User: The target is a DUF2283 domain-containing protein from Anaerobutyricum hallii: MIQVKNYSYYYDKKYDDLLITFNARIPTYSDEVHNNIYLIYSEEDDSVIGTQIMYFKKRSLETLKKYLPRFLFDTVEELKLEVE
The starting design is an 86-residue minibinder: MTVEELIEEARRRYRVVEVDSLSEEYPVPGKYAVRYLLPDGRIVIVIVDRNSPEAERFIQELLDAIEREGVRLLQVAYARKPARLV

In silico complex, binder last:
């Protein structure tokens, strides 16, 4: 079976602020799980569908691994290599 | 139809707030804050009623323009009261 990852991201270089979502079209709510790290939840079923991370490049992968679900951490790890 | 014309029409129908960053939020209890990224880097928040047929139709019009004009839908946030910005 082939899985297609359907996420989008926006990195605001001016403020070092990263937004990742797996579904931008559904209603969501957020919860700050650590200082300036937010998990984004689907309002429909309370599943985690994204994250917003402020001071993204200043944070270590160790810190992000502590607070992000595995699938989000994997995405963030890739993006650490791609964003300047 | 241009991005500016779309924003102007949204202002006629809804409350629209322009912000400079992802960290700026404008929660209105009981409504959705729909966040769009414009091609020039501005972020526009459109406040819409939950389960509104008029809002659903307007969102469809914006979705058509989004793909044509380079506007990105970032998030549909339900207006829970967030912590104050730090």
């Amino acid at each position: 079976m082939i899985q297609v990852k359907n996420y989008s991201y926006y990195y605001d270089k001016k403020y070092d602020d990263l937004l990742i979502t797996f579904n931008a079209r559904i209603p969501t709510y957020s919860d700050e799980v650590h200082n300036n790290i937010y998990l984004i939840y689907s309002e429909e079923d309370d599943s985690v569908i994204g994250t917003q991370i402020m001071y993204f490049k200043k944070r270590s992968l160790e810190t992000l691994k502590k607070y992000l679900p595995r699938f989000l951490f994997d995405t963030v790890e890739e993006l650490k290599l791609e964003v300047e | 139809m241009t991005v500016e014309e779309l924003i102007e029409e949204a202002r006629r129908r809804y409350r629209v707030v322009e912000v400079d960053s992802l960290s700026e939020e404008y929660p209105v209890p009981g409504k959705y804050a729909v966040r769009y990224l414009l091609p020039d880097g501005r972020i526009v928040i459109v406040i819409v009623d939950r389960n509104s047929p008029e809002a659903e139709r307007f969102i469809q019009e914006l979705l058509d323009a989004i793909e044509r004009e380079g506007v990105r839908l970032l998030q549909v946030a339900y207006a829970r009261k967030p912590a104050r910005l730090v």
Where do they meet?

Advisor: The binder's fourth strand pairs with the backbone of target Thr28. Binder Leu22, Leu37 and Leu74 gather around target Tyr10, while binder Leu63 and Leu73 lie against target Arg25. All structures and outcomes here are computed, and only experiments could confirm them.

User: What does the replacement V76M do?

Advisor: The candidate ranks about the same, so valine stays. In the fourth strand, methionine keeps the backbone bonds to target Thr28, trading side-chain contact with target Arg25 for a backbone bond to Ala24.

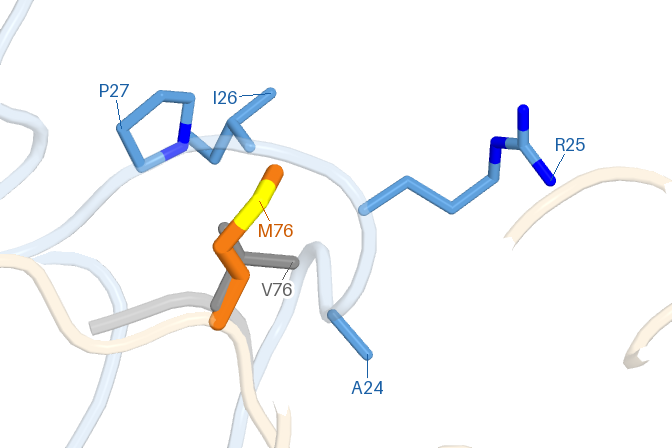
V76M, with the old side chain gray, the new one orange, and target Ala24, Arg25, Ile26 and Pro27 blue. Only one of the repeated predictions is pictured each time, with dashes for its possible hydrogen bonds; the text goes by what most predictions agree on, which may be fewer bonds.

User: And V76G+A77T?

Advisor: It ranks far worse, with no reliable placement on the target. Valine covered target Arg25 through Pro27, while alanine only grazed Thr28. Glycine may cost both packing and strand stability, though threonine could share the blame.

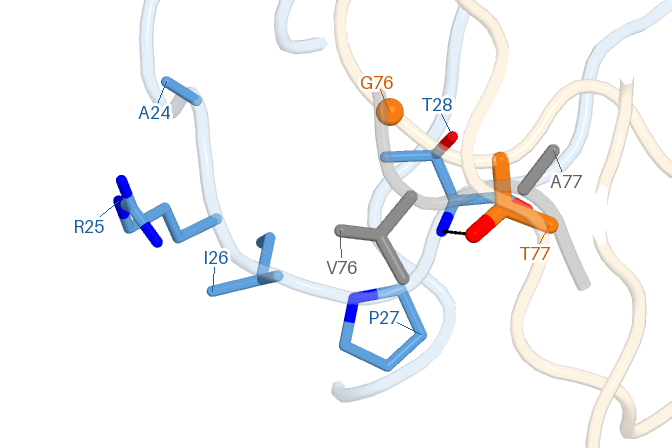
V76G+A77T beside target Ala24 through Thr28.

User: What about S23A?

Advisor: This ranks better and becomes the working design. The loop serine rested against target Met54; alanine just brushes it, along with Asp17 and Gln52. Shedding a hydroxyl beside a nonpolar methionine may help.

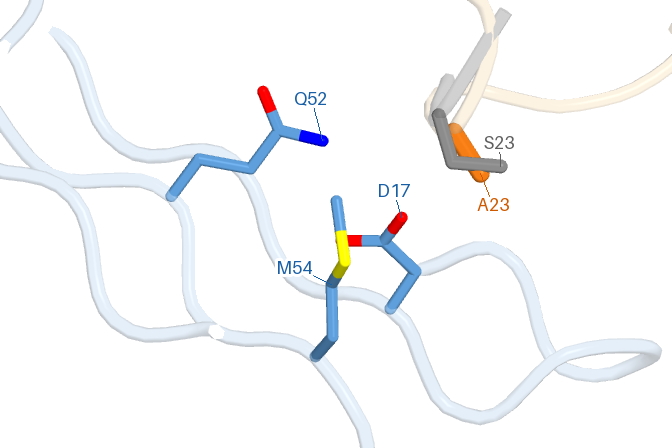
S23A with target Asp17, Gln52 and Met54.

User: How does R72Q+Q75G fare?

Advisor: The pair ranks better, and both are kept. Loop residue Gln72 preserves arginine's hydrogen bond to the target Tyr9 backbone, without its packing against Tyr10. In the fourth strand, Gly75 gives up a hydrogen bond to target Thr28. Binder Leu74 gains contact with target Leu19, perhaps settling more snugly, while binder Arg80 leaves target Tyr29. Neither replacement can be credited alone.

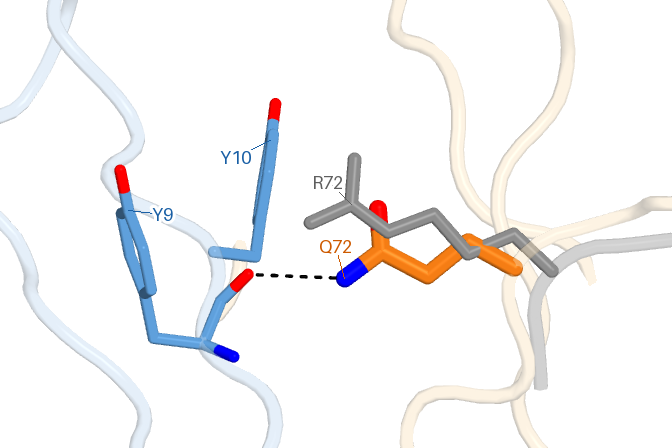
R72Q beside target Tyr9 and Tyr10.

User: D20E+I66L?

Advisor: The ranking is essentially unchanged, so neither is adopted. Loop residue Asp20 loses a salt bridge to target Lys14, possibly offset by binder Arg80 returning to target Tyr29. Helix position 66 has no lasting target contact either way.

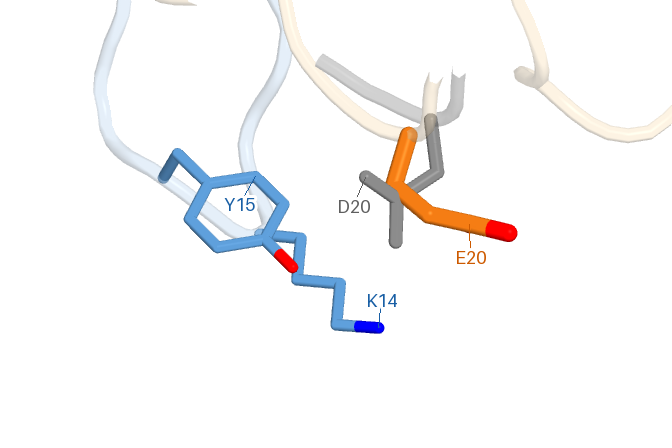
D20E near target Lys14 and Tyr15.

User: What happens with R35E+L74F?

Advisor: It ranks far worse, and its pose is uncertain. Leu74 fitted against target Tyr10 and Leu19, while Arg35, in the binder's second strand, skimmed target Leu19 and Gln52. The ring may be too bulky, or the charge reversal disruptive.

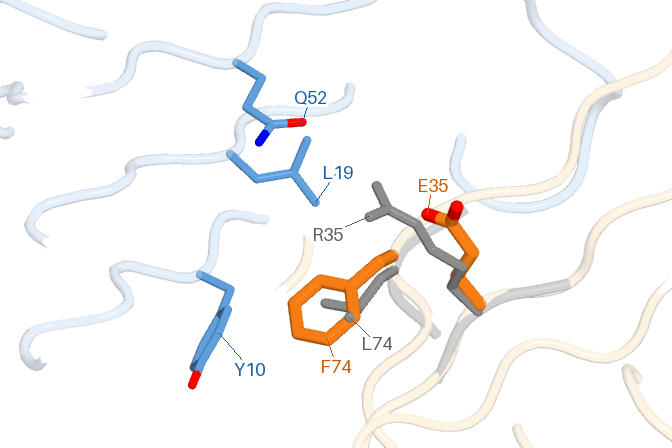
R35E+L74F laid onto the earlier pose, with target Tyr10, Leu19 and Gln52.

User: And E25K+Y26R?

Advisor: This candidate ranks better and is carried forward. In this binder loop, Glu25 grazed target Gln52, and lysine grazes Tyr38 too; position 26 makes no steady contact before or after. Added positive charge might suit the acidic target, but the contacts don't explain the gain.

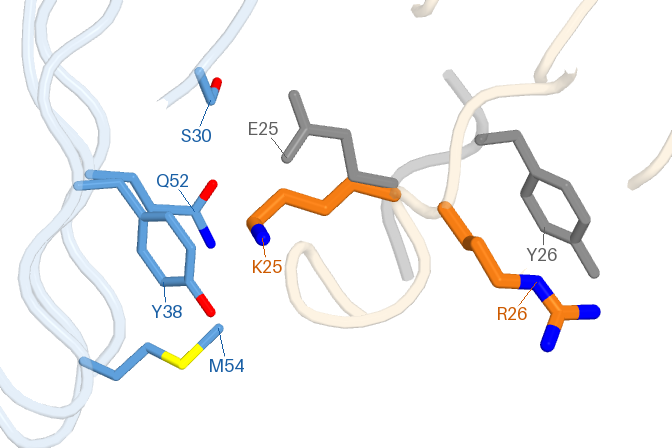
E25K+Y26R with target Ser30, Tyr38, Gln52 and Met54.

User: What about L22F+L63M?

Advisor: It ranks far worse. Loop residue Leu22 nestled among target Tyr10, Asp17 and Leu19; phenylalanine keeps only Leu19 and reaches Gln52, suggesting a poor fit. On the second helix, Met63 preserves leucine's contacts with target Arg25, but binder Val76 loses a backbone bond to target Ala24.

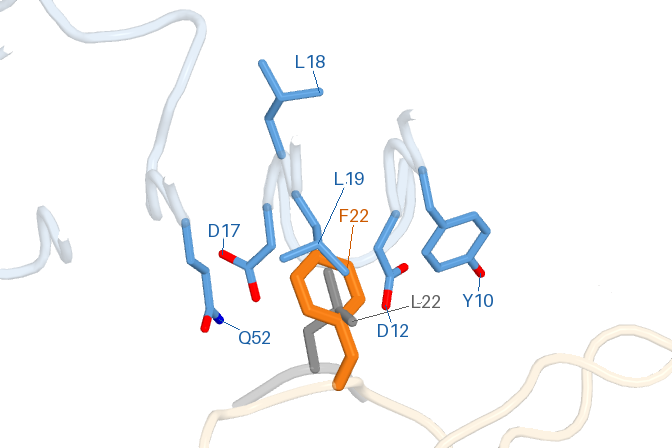
L22F among target Tyr10, Asp17, Leu19 and Gln52.

User: L73V?

Advisor: That ranks worse. The loop leucine spanned target Ala24 and Arg25, whereas valine reaches only Ala24, and binder Val76 loses its backbone bond to that alanine. The shorter side chain probably cannot cover arginine's nonpolar stem.

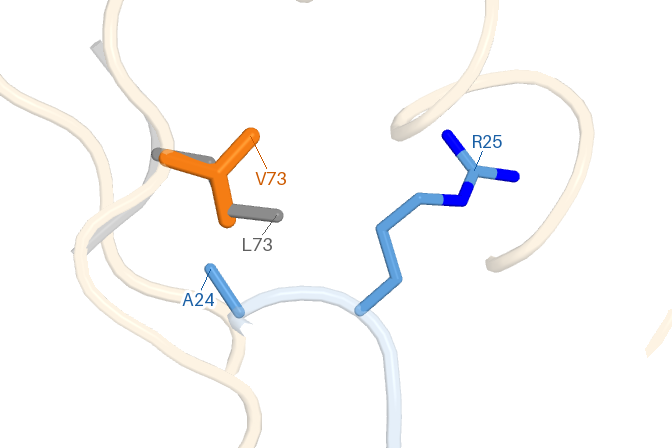
L73V beside target Ala24 and Arg25.

User: How about V44L+F58L?

Advisor: The pair ranks far worse. These positions, in the third strand and second helix, have no steady target contact in either form. Yet binder Leu63 loses its backbone bond to target Arg25, and binder Val76 loses contacts with target Ala24 and Arg25. Altered packing within the binder may spread to the interface.

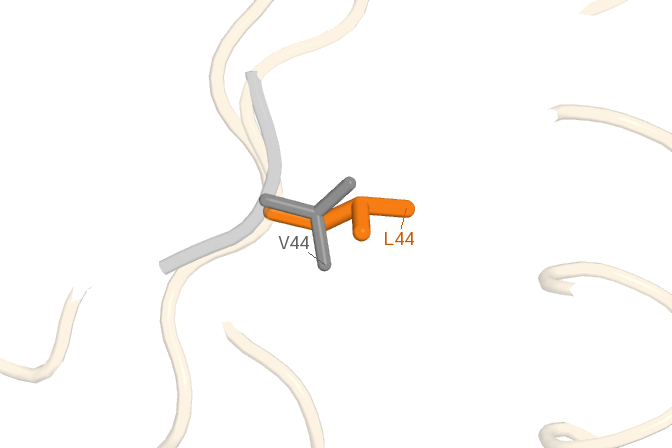
V44L, with no target residue close enough to draw.

User: What does L22E+L63G do?

Advisor: It ranks far worse, and the binder shifts. Glu22 leaves leucine's site for target Met54 and Tyr55, plausibly because a carboxylate suits neither nonpolar Leu19 nor acidic Asp17 on the target. Gly63 loses the packing and backbone bond with target Arg25.

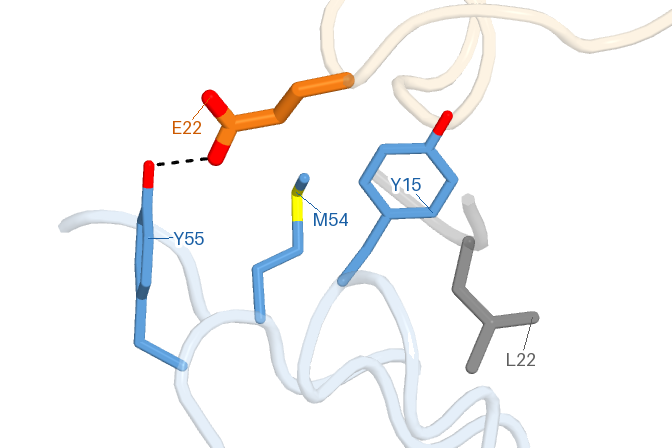
L22E with target Tyr15, Met54 and Tyr55, the old binder laid onto the new pose.

User: And L37K+A77Q?

Advisor: This ranks far worse. In the second strand, lysine lies against target Tyr10 as leucine did, and glutamine only brushes target Thr28 and Ser30. The contacts explain little, though partly burying a charge could be costly.

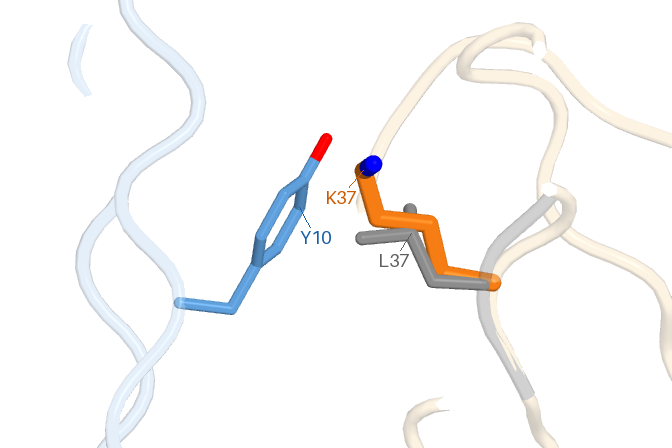
L37K beside target Tyr10.

User: L73D+G75V?

Advisor: The candidate ranks far worse and has no dependable pose. Aspartate replaces the leucine covering target Ala24 and Arg25, while valine adds bulk where glycine just met Ala24. Lost nonpolar contact, crowding or both may be responsible.

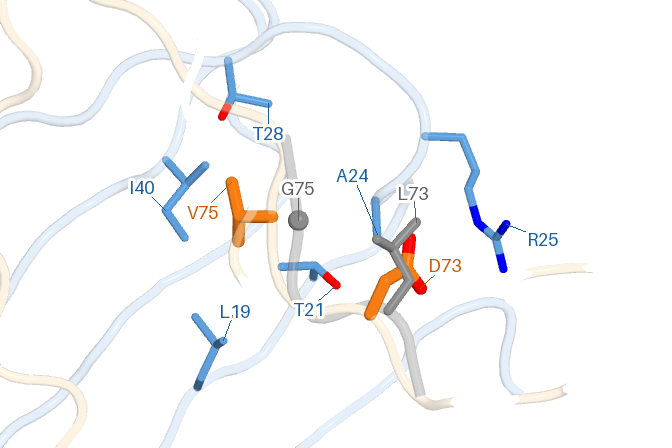
L73D+G75V with target Leu19, Thr21, Ala24, Arg25 and Thr28.

User: What about L22S+L74M?

Advisor: It ranks far worse, with a displaced pose. Met74 retains contact with target Tyr10 and Leu19, but Ser22 leaves that patch and merely skims target Tyr15, Met54 and Tyr55. The resemblance to the glutamate candidate suggests that Leu22 anchors its loop.

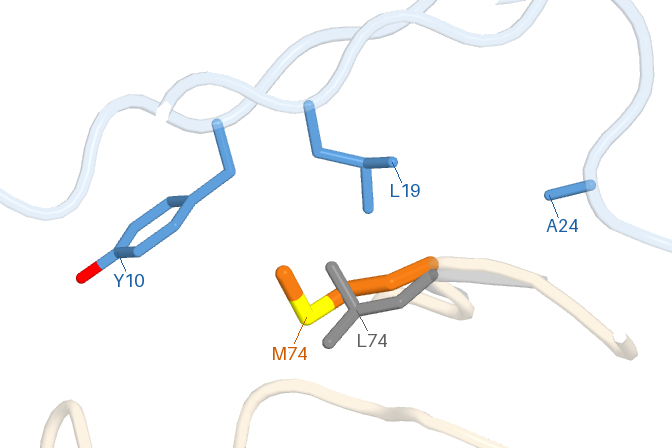
L74M with target Tyr10, Leu19 and Ala24.

User: How does R15E fare?

Advisor: It ranks worse. Neither side chain at this first-strand position steadily touches the target, so contacts offer no explanation. Extra negative charge may be unfavorable near an acidic partner.

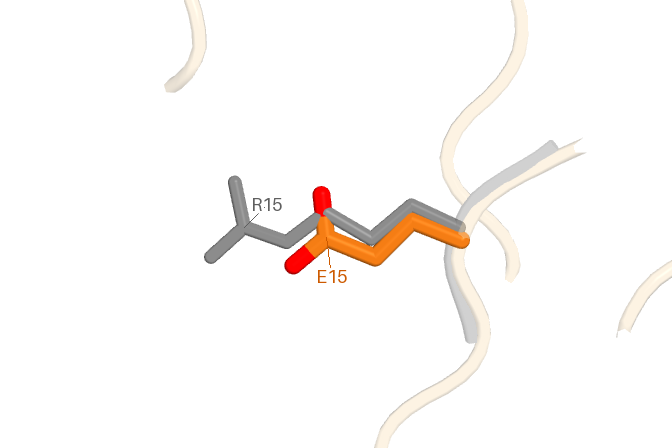
R15E, with no target residue near enough to show.

User: And Y32I+L74F?

Advisor: Together they rank far worse. Isoleucine in the second strand loses tyrosine's contact with target Pro27, which binder Tyr78 picks up. Phe74 still meets target Tyr10 and Leu19, but binder Leu63 loses its backbone bond to target Arg25. Either replacement could disturb the fit.

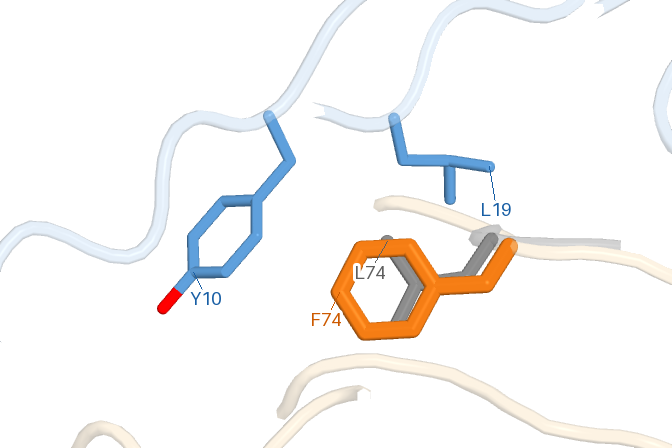
L74F beside target Tyr10 and Leu19.

User: What happens with A23L+L74Y?

Advisor: It ranks far worse, without a trustworthy pose. Both side chains grow: one where alanine lightly met target Asp17, Gln52 and Met54, the other where leucine sat against target Tyr10 and Leu19. Crowding is plausible at either spot.

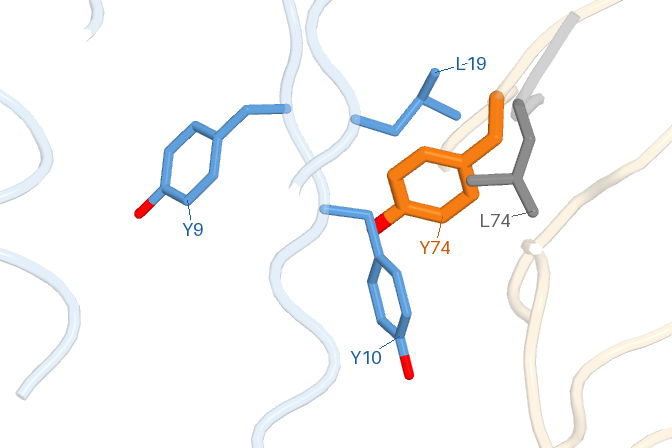
L74Y with target Tyr9, Tyr10 and Leu19.

User: Which design ranks best overall?

Advisor: The one carrying S23A+E25K+Y26R+R72Q+Q75G, which ranks far better than the start and has a confidently predicted interface: MTVEELIEEARRRYRVVEVDSLAEKRPVPGKYAVRYLLPDGRIVIVIVDRNSPEAERFIQELLDAIEREGVQLLGVAYARKPARLV

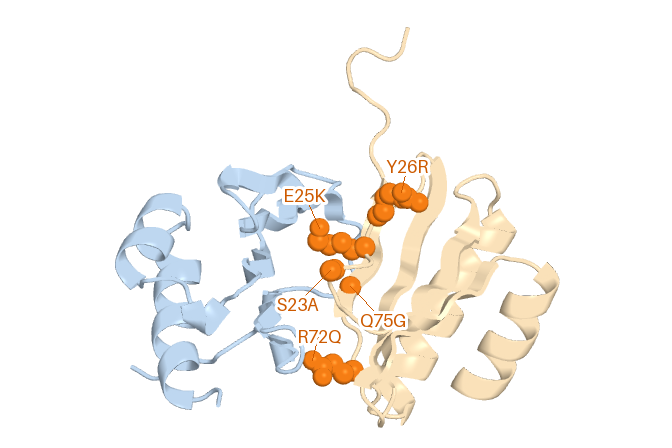
The final complex, with the target pale blue, the binder pale orange and side chains that differ from the start as orange spheres.

User: What does this target want from a binder?

Advisor: The predictions favor strand pairing supported by leucine packing. Binder Val76 and Tyr78 bond through their backbones to target Thr28, with methionine tolerated at 76. Binder Leu22, Leu37 and Leu74 cover the patch around target Tyr10 and Leu19. Target Arg25 meets binder Leu63 and Leu73 and forms salt bridges with binder Asp64 and Glu67, while binder Tyr32 rests on target Pro27.

Around these, the predictions favor small residues at binder positions 23 and 75, glutamine at 72 and positive charge at 25 and 26. They disfavor shortening Leu73, making position 15 acidic, putting aromatic or polar residues in place of the leucines around target Tyr10, and disturbing binder Val44 and Phe58. Most of these lessons come from paired replacements, so each position's share remains uncertain.